Scientist: The target is a cupin type-2 domain-containing protein from Nitrospira, and the sequence shown may be only one domain of it. Cupins are named for their barrel-shaped fold.
Target sequence: MRDSVATFTEASPMAVFDVGAQLESVRLQDPAQAEKDRTVILLKTESLRLIFRSFSEGASLPTHKAPGPITVQVLDGQIEFTAGTRTTPVRKGEVLALESGVPHSVKALSDSAILITVAVRPESS
The binder is a nanobody of 121 residues.
Starting design: QVQLQESGGGVVGPGGSLRLACAFSGRTSRGWVMAWFRQTPGEERDFVAAIWWDDGSTSYGDFVEGRFTITRDNAKNTVNLQMNFLKPEDTADYYCAADRVPLFGGNMDYWGQGTQVTVSS

A model of the two together, with the target as the first chain:
Amino acid sequence: MRDSVATFTEASPMAVFDVGAQLESVRLQDPAQAEKDRTVILLKTESLRLIFRSFSEGASLPTHKAPGPITVQVLDGQIEFTAGTRTTPVRKGEVLALESGVPHSVKALSDSAILITVAVRPESS
Amino acid sequence: QVQLQESGGGVVGPGGSLRLACAFSGRTSRGWVMAWFRQTPGEERDFVAAIWWDDGSTSYGDFVEGRFTITRDNAKNTVNLQMNFLKPEDTADYYCAADRVPLFGGNMDYWGQGTQVTVSS
């Protein structure tokens, strides 16, 4: 399944993504064959990325940083988000925002799904 | 268009070392993340290491356990992976990859064709 949501987006300035369908797809996976980390890029432009990601309990993203500020919205389950020396749980219904370039990592405290938005900074000339 | 070319793969005994290289061409590497992934037949790609080109910061997959080091060479526009204390389970095809946003799940914009590393007993 390529992009599991709305109609194909071309040069149109507006797109709608069915995040609920992404969640349902994860919940219907055979646990014995489920991917440990599943990433779906919903939108990718020069300035904006919208990414759906699911985790099995205990799965993680290693420390990294983004080329712009981000948000992380927890759609299901809960994660532990670490930025620098600070670690906080983030649960379903909560949204975390982080400034550009801050090193961070994620650990799933339960089977979880998140929606990531990255506001990509233009490349320096 | 970005192009990535791996080299340095080969056959080595357990405990041995190999150094992989990846040449990055077609666009400036500024603002980019360069990474190594590996894959065994029938499995998904595993994240090995990444380096942020601008400041040289790095990240590693858990299984690396300090055995591998990713570095960059600005003059040659290359990224290197020094692999020490190799184990048979490190046998895989190793891929260089590049993107502005590292996803660690193998969803990078650009990929090389891979180089085989075989650690034989």
Where does it sit?

Colleague: On strand residues including the target's I41, K44, R49, I51 and R53, and on loops around P62 to P67 and R121 to E123. So the site mixes positive charge, greasy patches and one acidic spot, E123. Most binder contacts come from CDR2 and CDR3, with R27 and W32 of CDR1 reaching E123. Numbering simply runs along each chain. Everything here, structures and outcomes alike, comes from computed models scored at the interface, not from measurement.

Scientist: The first design pairs D55->Q in CDR2 with G105->L in CDR3. D55 forms a salt bridge with the target's K65; G105 has no steady contact. What happens?

Colleague: The pair is predicted to impair binding severely, so the starting design remains the incumbent. The model no longer places the binder with confidence, leaving no new contacts to read. Glutamine is polar but uncharged, so losing the charge pair with K65 may contribute.

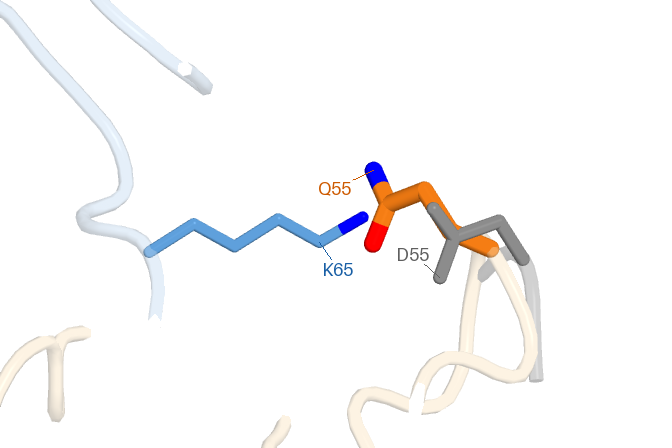
D55->Q laid onto the earlier design's pose, with target K65; old side chain gray, new one orange, target residues blue. Dashes in these pictures mark polar contacts in a single prediction; the text goes by what most predictions agree on, which may be fewer bonds.

Scientist: Next, D55->N comes with F104->V. F104, in CDR3, packs against the target's P62 and H64.

Colleague: Binding is again predicted to be badly impaired, and the incumbent stays. There is no trustworthy pose. Asparagine lacks the charge that K65 pairs with, and valine is smaller than phenylalanine and not aromatic; either loss could matter.

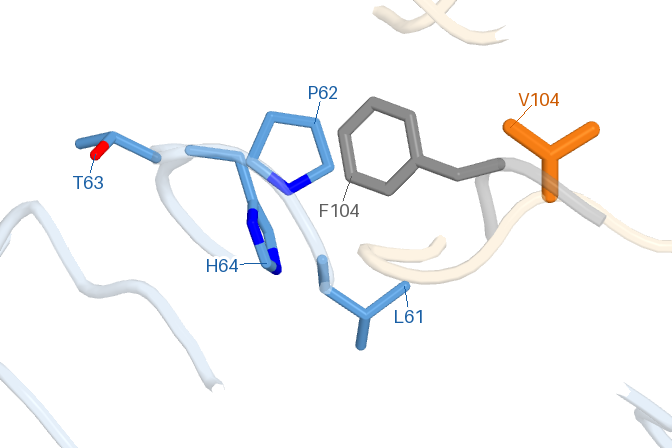
F104->V beside target L61, P62, T63 and H64.

Scientist: What about D55->W with D99->P? D99, in CDR3, holds salt bridges to the target's K44 and R49.

Colleague: This design is also predicted to impair binding by a wide margin, so nothing is carried forward. The placement is too uncertain to interpret. Both swaps remove a negative charge facing positive target residues, which probably hurts, though their shares can't be separated.

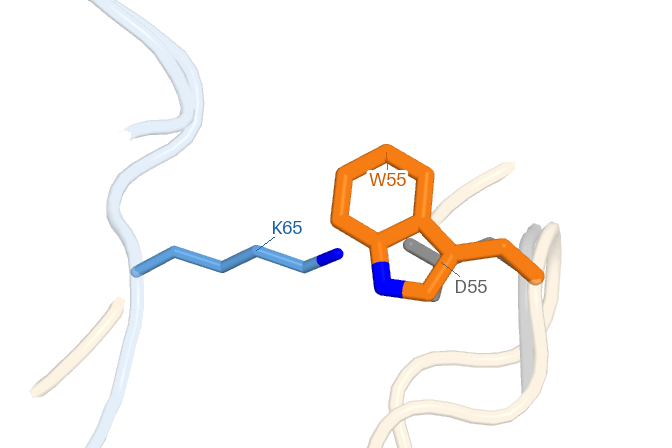
D55->W laid onto the earlier design's pose, with target K65.

Scientist: Now two CDR3 swaps, V101->A and L103->D. V101 packs on the target's R49, P67 and V118. L103 packs on I41 and I51, and its backbone hydrogen-bonds to R53.

Colleague: Together they are predicted to improve binding, and both swaps enter the incumbent. A101 keeps only the P67 contact, while D103 gains a salt bridge with R53. That new charge pair is a plausible reason, but the pair doesn't show which swap helps. Elsewhere, W52 loses its hydrogen bond to K65's backbone.

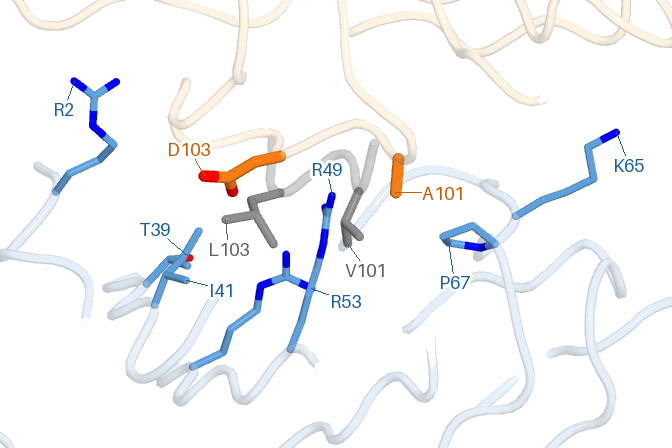
V101->A and L103->D near target R2, T39, I41, R49, R53, K65 and P67.

Scientist: On that background, D99->L joins G106->K in CDR3. D99 still bridges K44 and R49, and G106 has no steady contact.

Colleague: Predicted binding is heavily impaired; the incumbent is unchanged. The modelled pose can't be relied on. Leucine can't replace D99's charge, and G106->K adds a positive charge to a site already rich in it. Either may contribute.

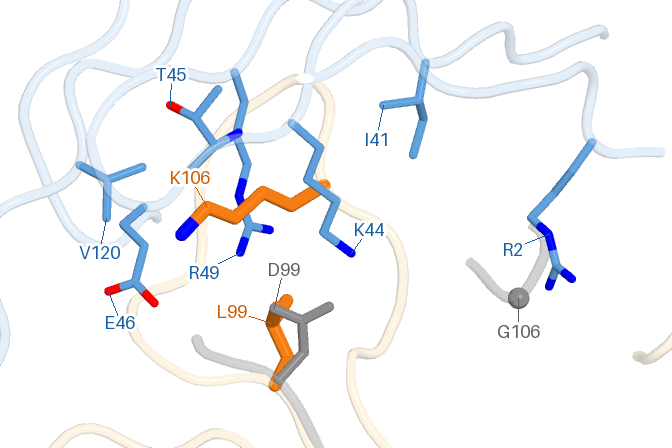
D99->L and G106->K laid onto the earlier design's pose, with target R2, I41, K44, T45, E46, R49 and V120.

Scientist: Then S59->G in CDR2 and N107->P in CDR3. S59 hydrogen-bonds to the backbone of the target's T63. N107 packs on I41, and its backbone hydrogen-bonds to K44.

Colleague: That design is predicted to impair binding greatly and is dropped, again without a dependable pose. Glycine has no side chain to make S59's bond, and proline restricts the backbone N107 uses. Both are possible causes.

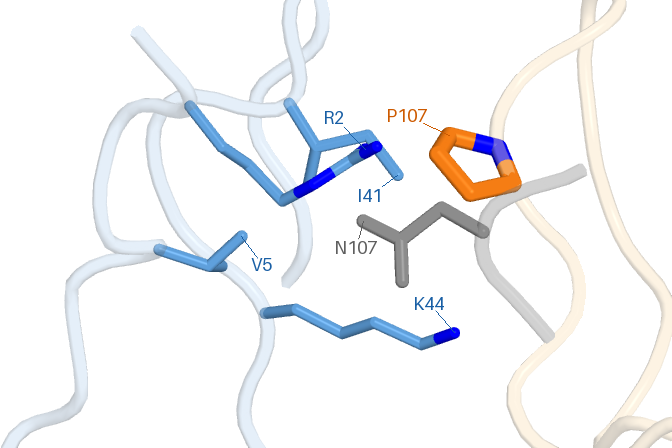
N107->P near target R2, V5, I41 and K44.

Scientist: Consider W52->I in CDR2 with D99->Y. W52 packs on the target's H64 and K65; D99 has its two salt bridges.

Colleague: A large predicted loss of binding follows, and the incumbent stands. No contacts can be read with confidence. The design gives up an aromatic ring at 52 and a negative charge at 99, so the blame stays shared.

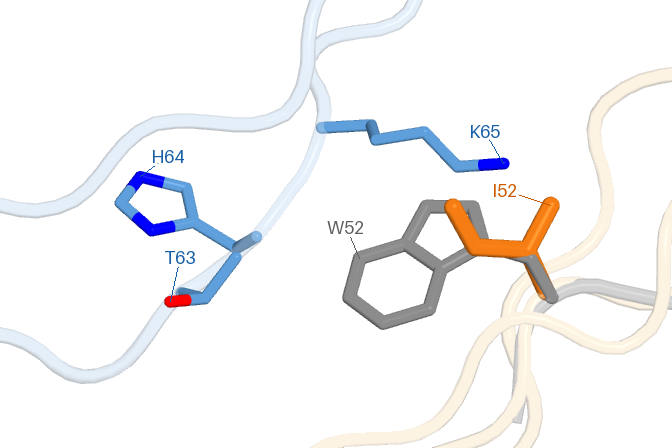
W52->I laid onto the earlier design's pose, with target T63, H64 and K65.

Scientist: R30->V in CDR1 comes with D99->G. R30 has only slight contact with the target's E123, while D99 pairs with K44 and R49.

Colleague: Once more, binding is predicted to be strongly impaired and neither swap is kept. The binder's position is unresolved. Since R30 contributes little contact, losing D99's charge is the likelier problem, though this pair can't prove it.

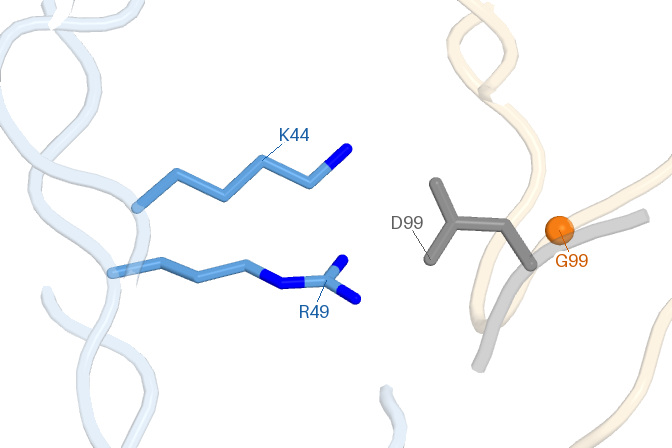
D99->G near target K44 and R49.

Scientist: How does W52->Y fare with P102->L in CDR3? W52 packs on H64 and K65, and P102 lightly touches the same two residues.

Colleague: The design is predicted to improve binding, so Y52 and L102 join the incumbent. Y52 still packs on K65 and hydrogen-bonds to its backbone; L102 only grazes H64. Tyrosine combines an aromatic ring with a polar group, which may suit this spot. N107 also gains a hydrogen bond to K44, while F47 stops packing on P62.

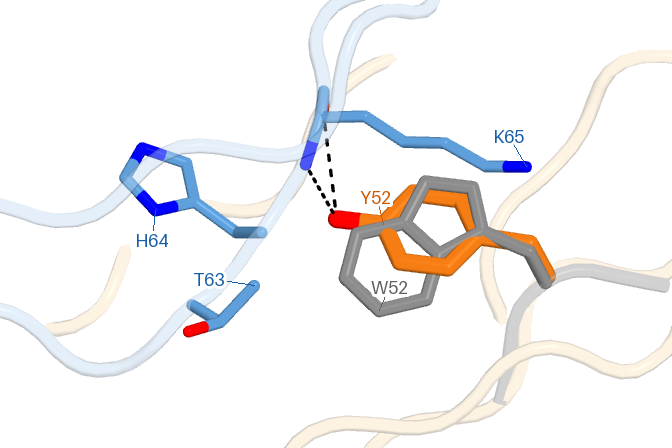
W52->Y near target T63, H64 and K65.

Scientist: A single swap next: A101->V, restoring the original residue where alanine packs only on the target's P67.

Colleague: Alone, it is predicted to improve binding, and V101 returns to the incumbent. It packs on R49 as well as P67, probably because valine offers more greasy surface. F47 packs on P62 again and D62 hydrogen-bonds to S60, though W32 no longer packs on E123. The earlier gain therefore shouldn't be credited to alanine.

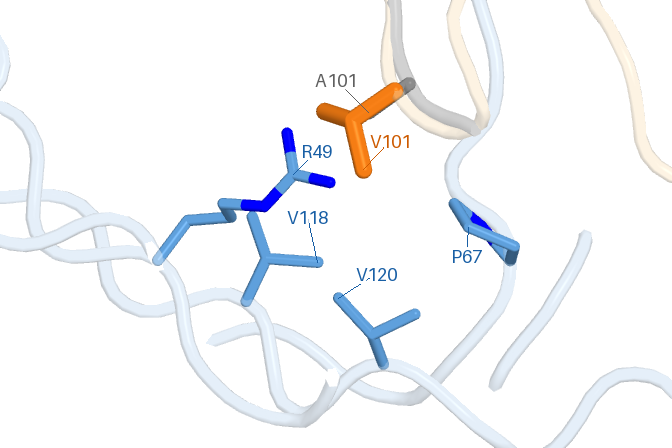
A101->V near target R49, P67, V118 and V120.

Scientist: In CDR2, S57->D and T58->S arrive together. S57 makes light contact with the target's K65, and T58 with T63.

Colleague: Predicted binding is about unchanged, so the incumbent keeps S57 and T58. D57 does gain packing and a salt bridge with K65, while S58 loses steady contact. K65 already pairs with D55, so another negative charge may add little.

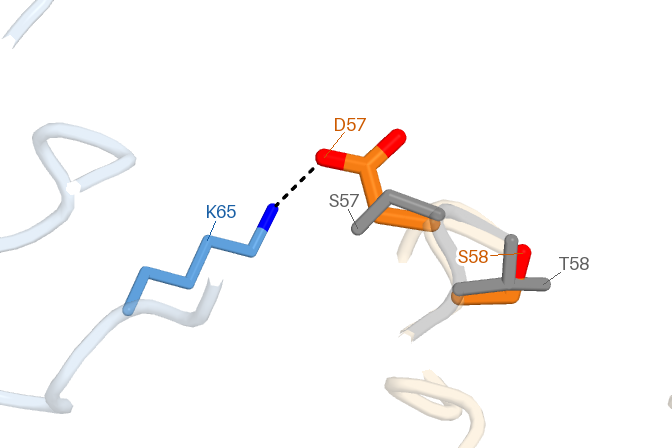
S57->D and T58->S near target K65.

Scientist: R100->E and D103->A both fall in CDR3. R100 packs on and forms a salt bridge with the target's E123, and hydrogen-bonds to R121's backbone. D103 now lightly touches T39, I41 and I51.

Colleague: They are predicted to impair binding, and the incumbent holds. E100 retains only slight contact with P67 and V120; A103 has none that is steady. Reversing the charge opposite acidic E123 is a likely cause, but D103->A may add to it.

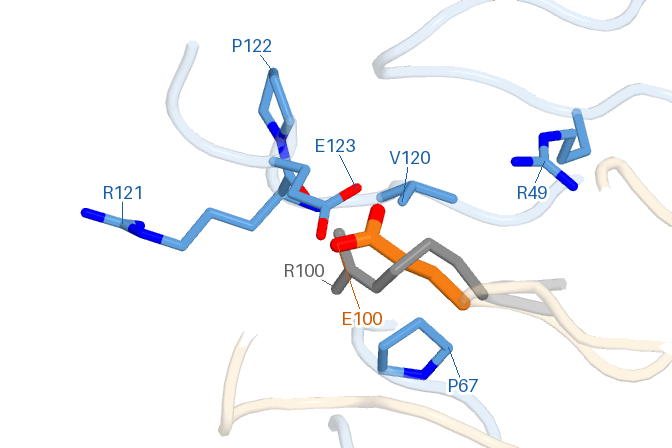
R100->E near target R49, P67, V120, R121, P122 and E123.

Scientist: Next come G31->S in CDR1 and M108->E in CDR3. G31 has no steady contact, and M108 lightly touches the target's K44.

Colleague: Binding is predicted to improve, and both swaps are carried forward. S31 hydrogen-bonds to E123 through its side chain and its backbone, and S29 gains a bond there too. E108 still only brushes K44, while N107 loses its side-chain bond to K44. A small polar residue plausibly suits E123, but M108->E isn't ruled out as a contributor.

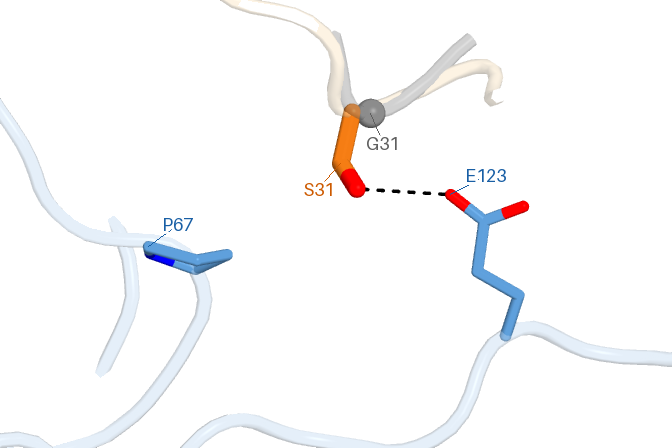
G31->S near target P67 and E123.

Scientist: And S29->N by itself? S29, in CDR1, hydrogen-bonds to E123.

Colleague: No clear change in binding is predicted, so S29 stays. N29 keeps the hydrogen bond and adds packing on E123, but S31 loses its side-chain bond there. That trade may explain the level result.

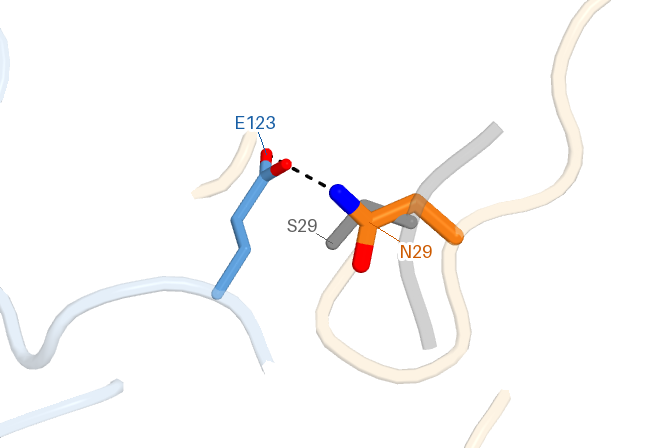
S29->N near target E123.

Scientist: R30->H now accompanies D55->Y. R30 barely meets E123, and D55 still bridges K65.

Colleague: The pair is predicted to impair binding drastically, so the incumbent is untouched. The pose is lost. Tyrosine doesn't supply D55's negative charge, which may be the main harm, although R30->H is untested alone.

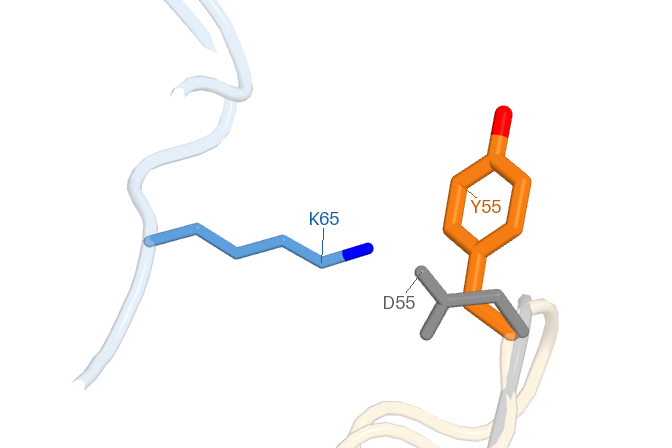
D55->Y laid onto the earlier design's pose, with target K65.

Scientist: Two neighbors in CDR3, F104->Y and G105->Y. F104 packs on the target's L61, P62 and H64, while G105's backbone hydrogen-bonds to R2.

Colleague: Here too binding is predicted to be far weaker, and neither swap stays. Yet Y104 keeps F104's packing and gains hydrogen bonds to H64 and P62's backbone, while Y105 packs on T39. The lost contacts are G105's bond to R2, D62's to S60, and V101's packing on V118. Bulk in place of glycine may be disruptive, but the contacts don't fully explain so large a drop.

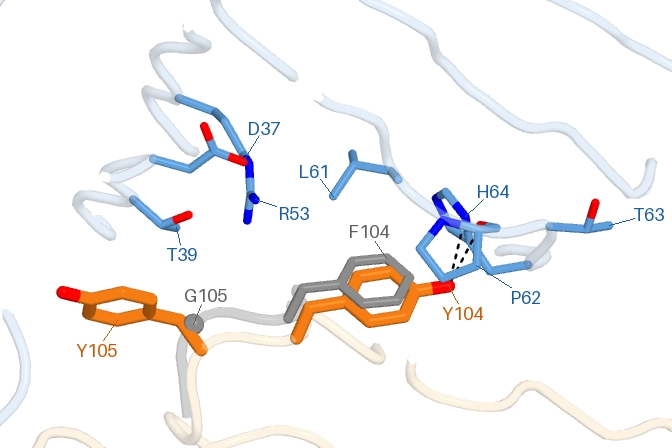
F104->Y and G105->Y near target D37, T39, R53, L61, P62, T63 and H64.

Scientist: What do V101->E and N107->Y do? V101 packs on R49, P67 and V118. N107 packs on R2 and I41, hydrogen-bonds to R2, and uses its backbone to bond K44.

Colleague: Together they are predicted to impair binding; the incumbent remains. E101 gains a salt bridge with R49 but loses V118. Y107 spreads over R2, V5, T39, V40 and I41, yet drops the bond to R2. A charged residue may suit greasy V118 poorly, though the pair leaves that unproven.

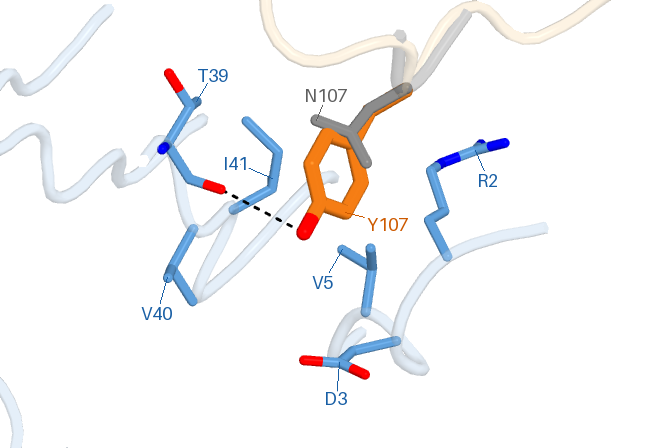
N107->Y near target R2, D3, V5, T39, V40 and I41.

Scientist: And S59->R alone, where S59 hydrogen-bonds to T63's backbone?

Colleague: Binding is predicted to suffer a large loss, and S59 stays. R59 keeps that bond and packs on T63, while D62 loses its bond to S60. Arginine's much greater size may be a poor fit, but the contacts don't account for the scale of the loss.

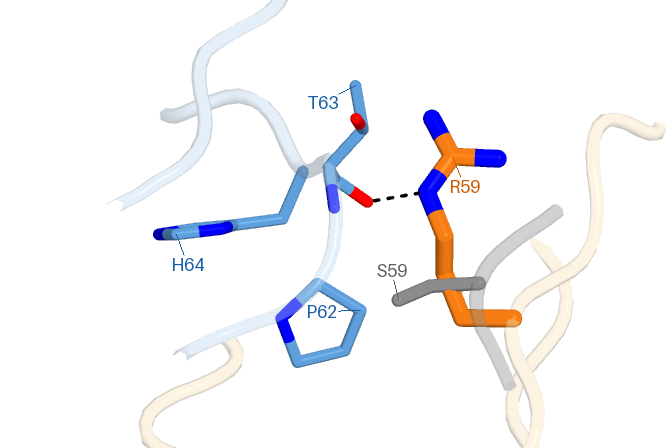
S59->R near target P62, T63 and H64.

Scientist: Which design is best overall?

Colleague: The incumbent set by G31->S and M108->E. Relative to the start it carries those two plus W52->Y, P102->L and L103->D, with V101 back in place. It is predicted to bind far better than the starting design.
Final design: QVQLQESGGGVVGPGGSLRLACAFSGRTSRSWVMAWFRQTPGEERDFVAAIYWDDGSTSYGDFVEGRFTITRDNAKNTVNLQMNFLKPEDTADYYCAADRVLDFGGNEDYWGQGTQVTVSS

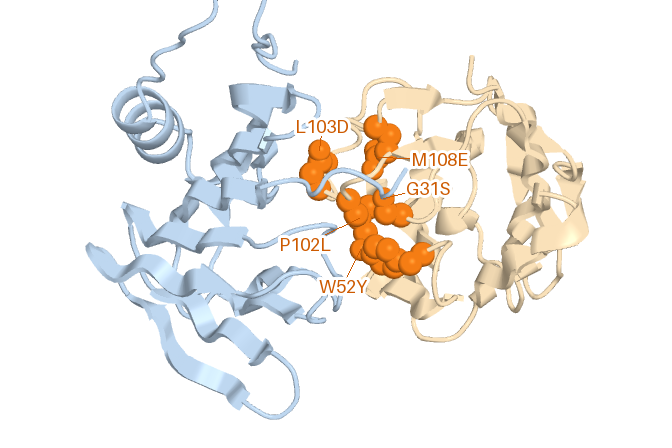
The whole final complex, target pale blue and binder pale orange, with side chains that differ from the start as orange spheres.

Scientist: So what does this target want from a binder?

Colleague: The predictions favor negative charge at 55, facing K65, and at 99, facing K44 and R49. Every uncharged replacement there fares far worse, though always alongside another swap. Extra charge at 57 brings no clear gain.

At 101, valine beats alanine in a clean single swap; glutamate does worse, but in a pair. At 52, tyrosine looks favorable and isoleucine doesn't, again from pairs. Aromatic F104 is worth keeping for the P62 and H64 patch, since neither paired replacement helps.

Near acidic E123, the predictions favor small polar residues at 29 and 31 and positive R100. Serine at 59 should stay small: arginine alone is costly, and glycine fails in a pair. D103 is promising but never isolated.

What to avoid is losing the acids at 55 and 99, reversing charge at 100, or putting bulk at 59. Swaps at G105, G106 and N107 also look risky, though none is tested alone. Added contacts by themselves don't guarantee better predicted binding.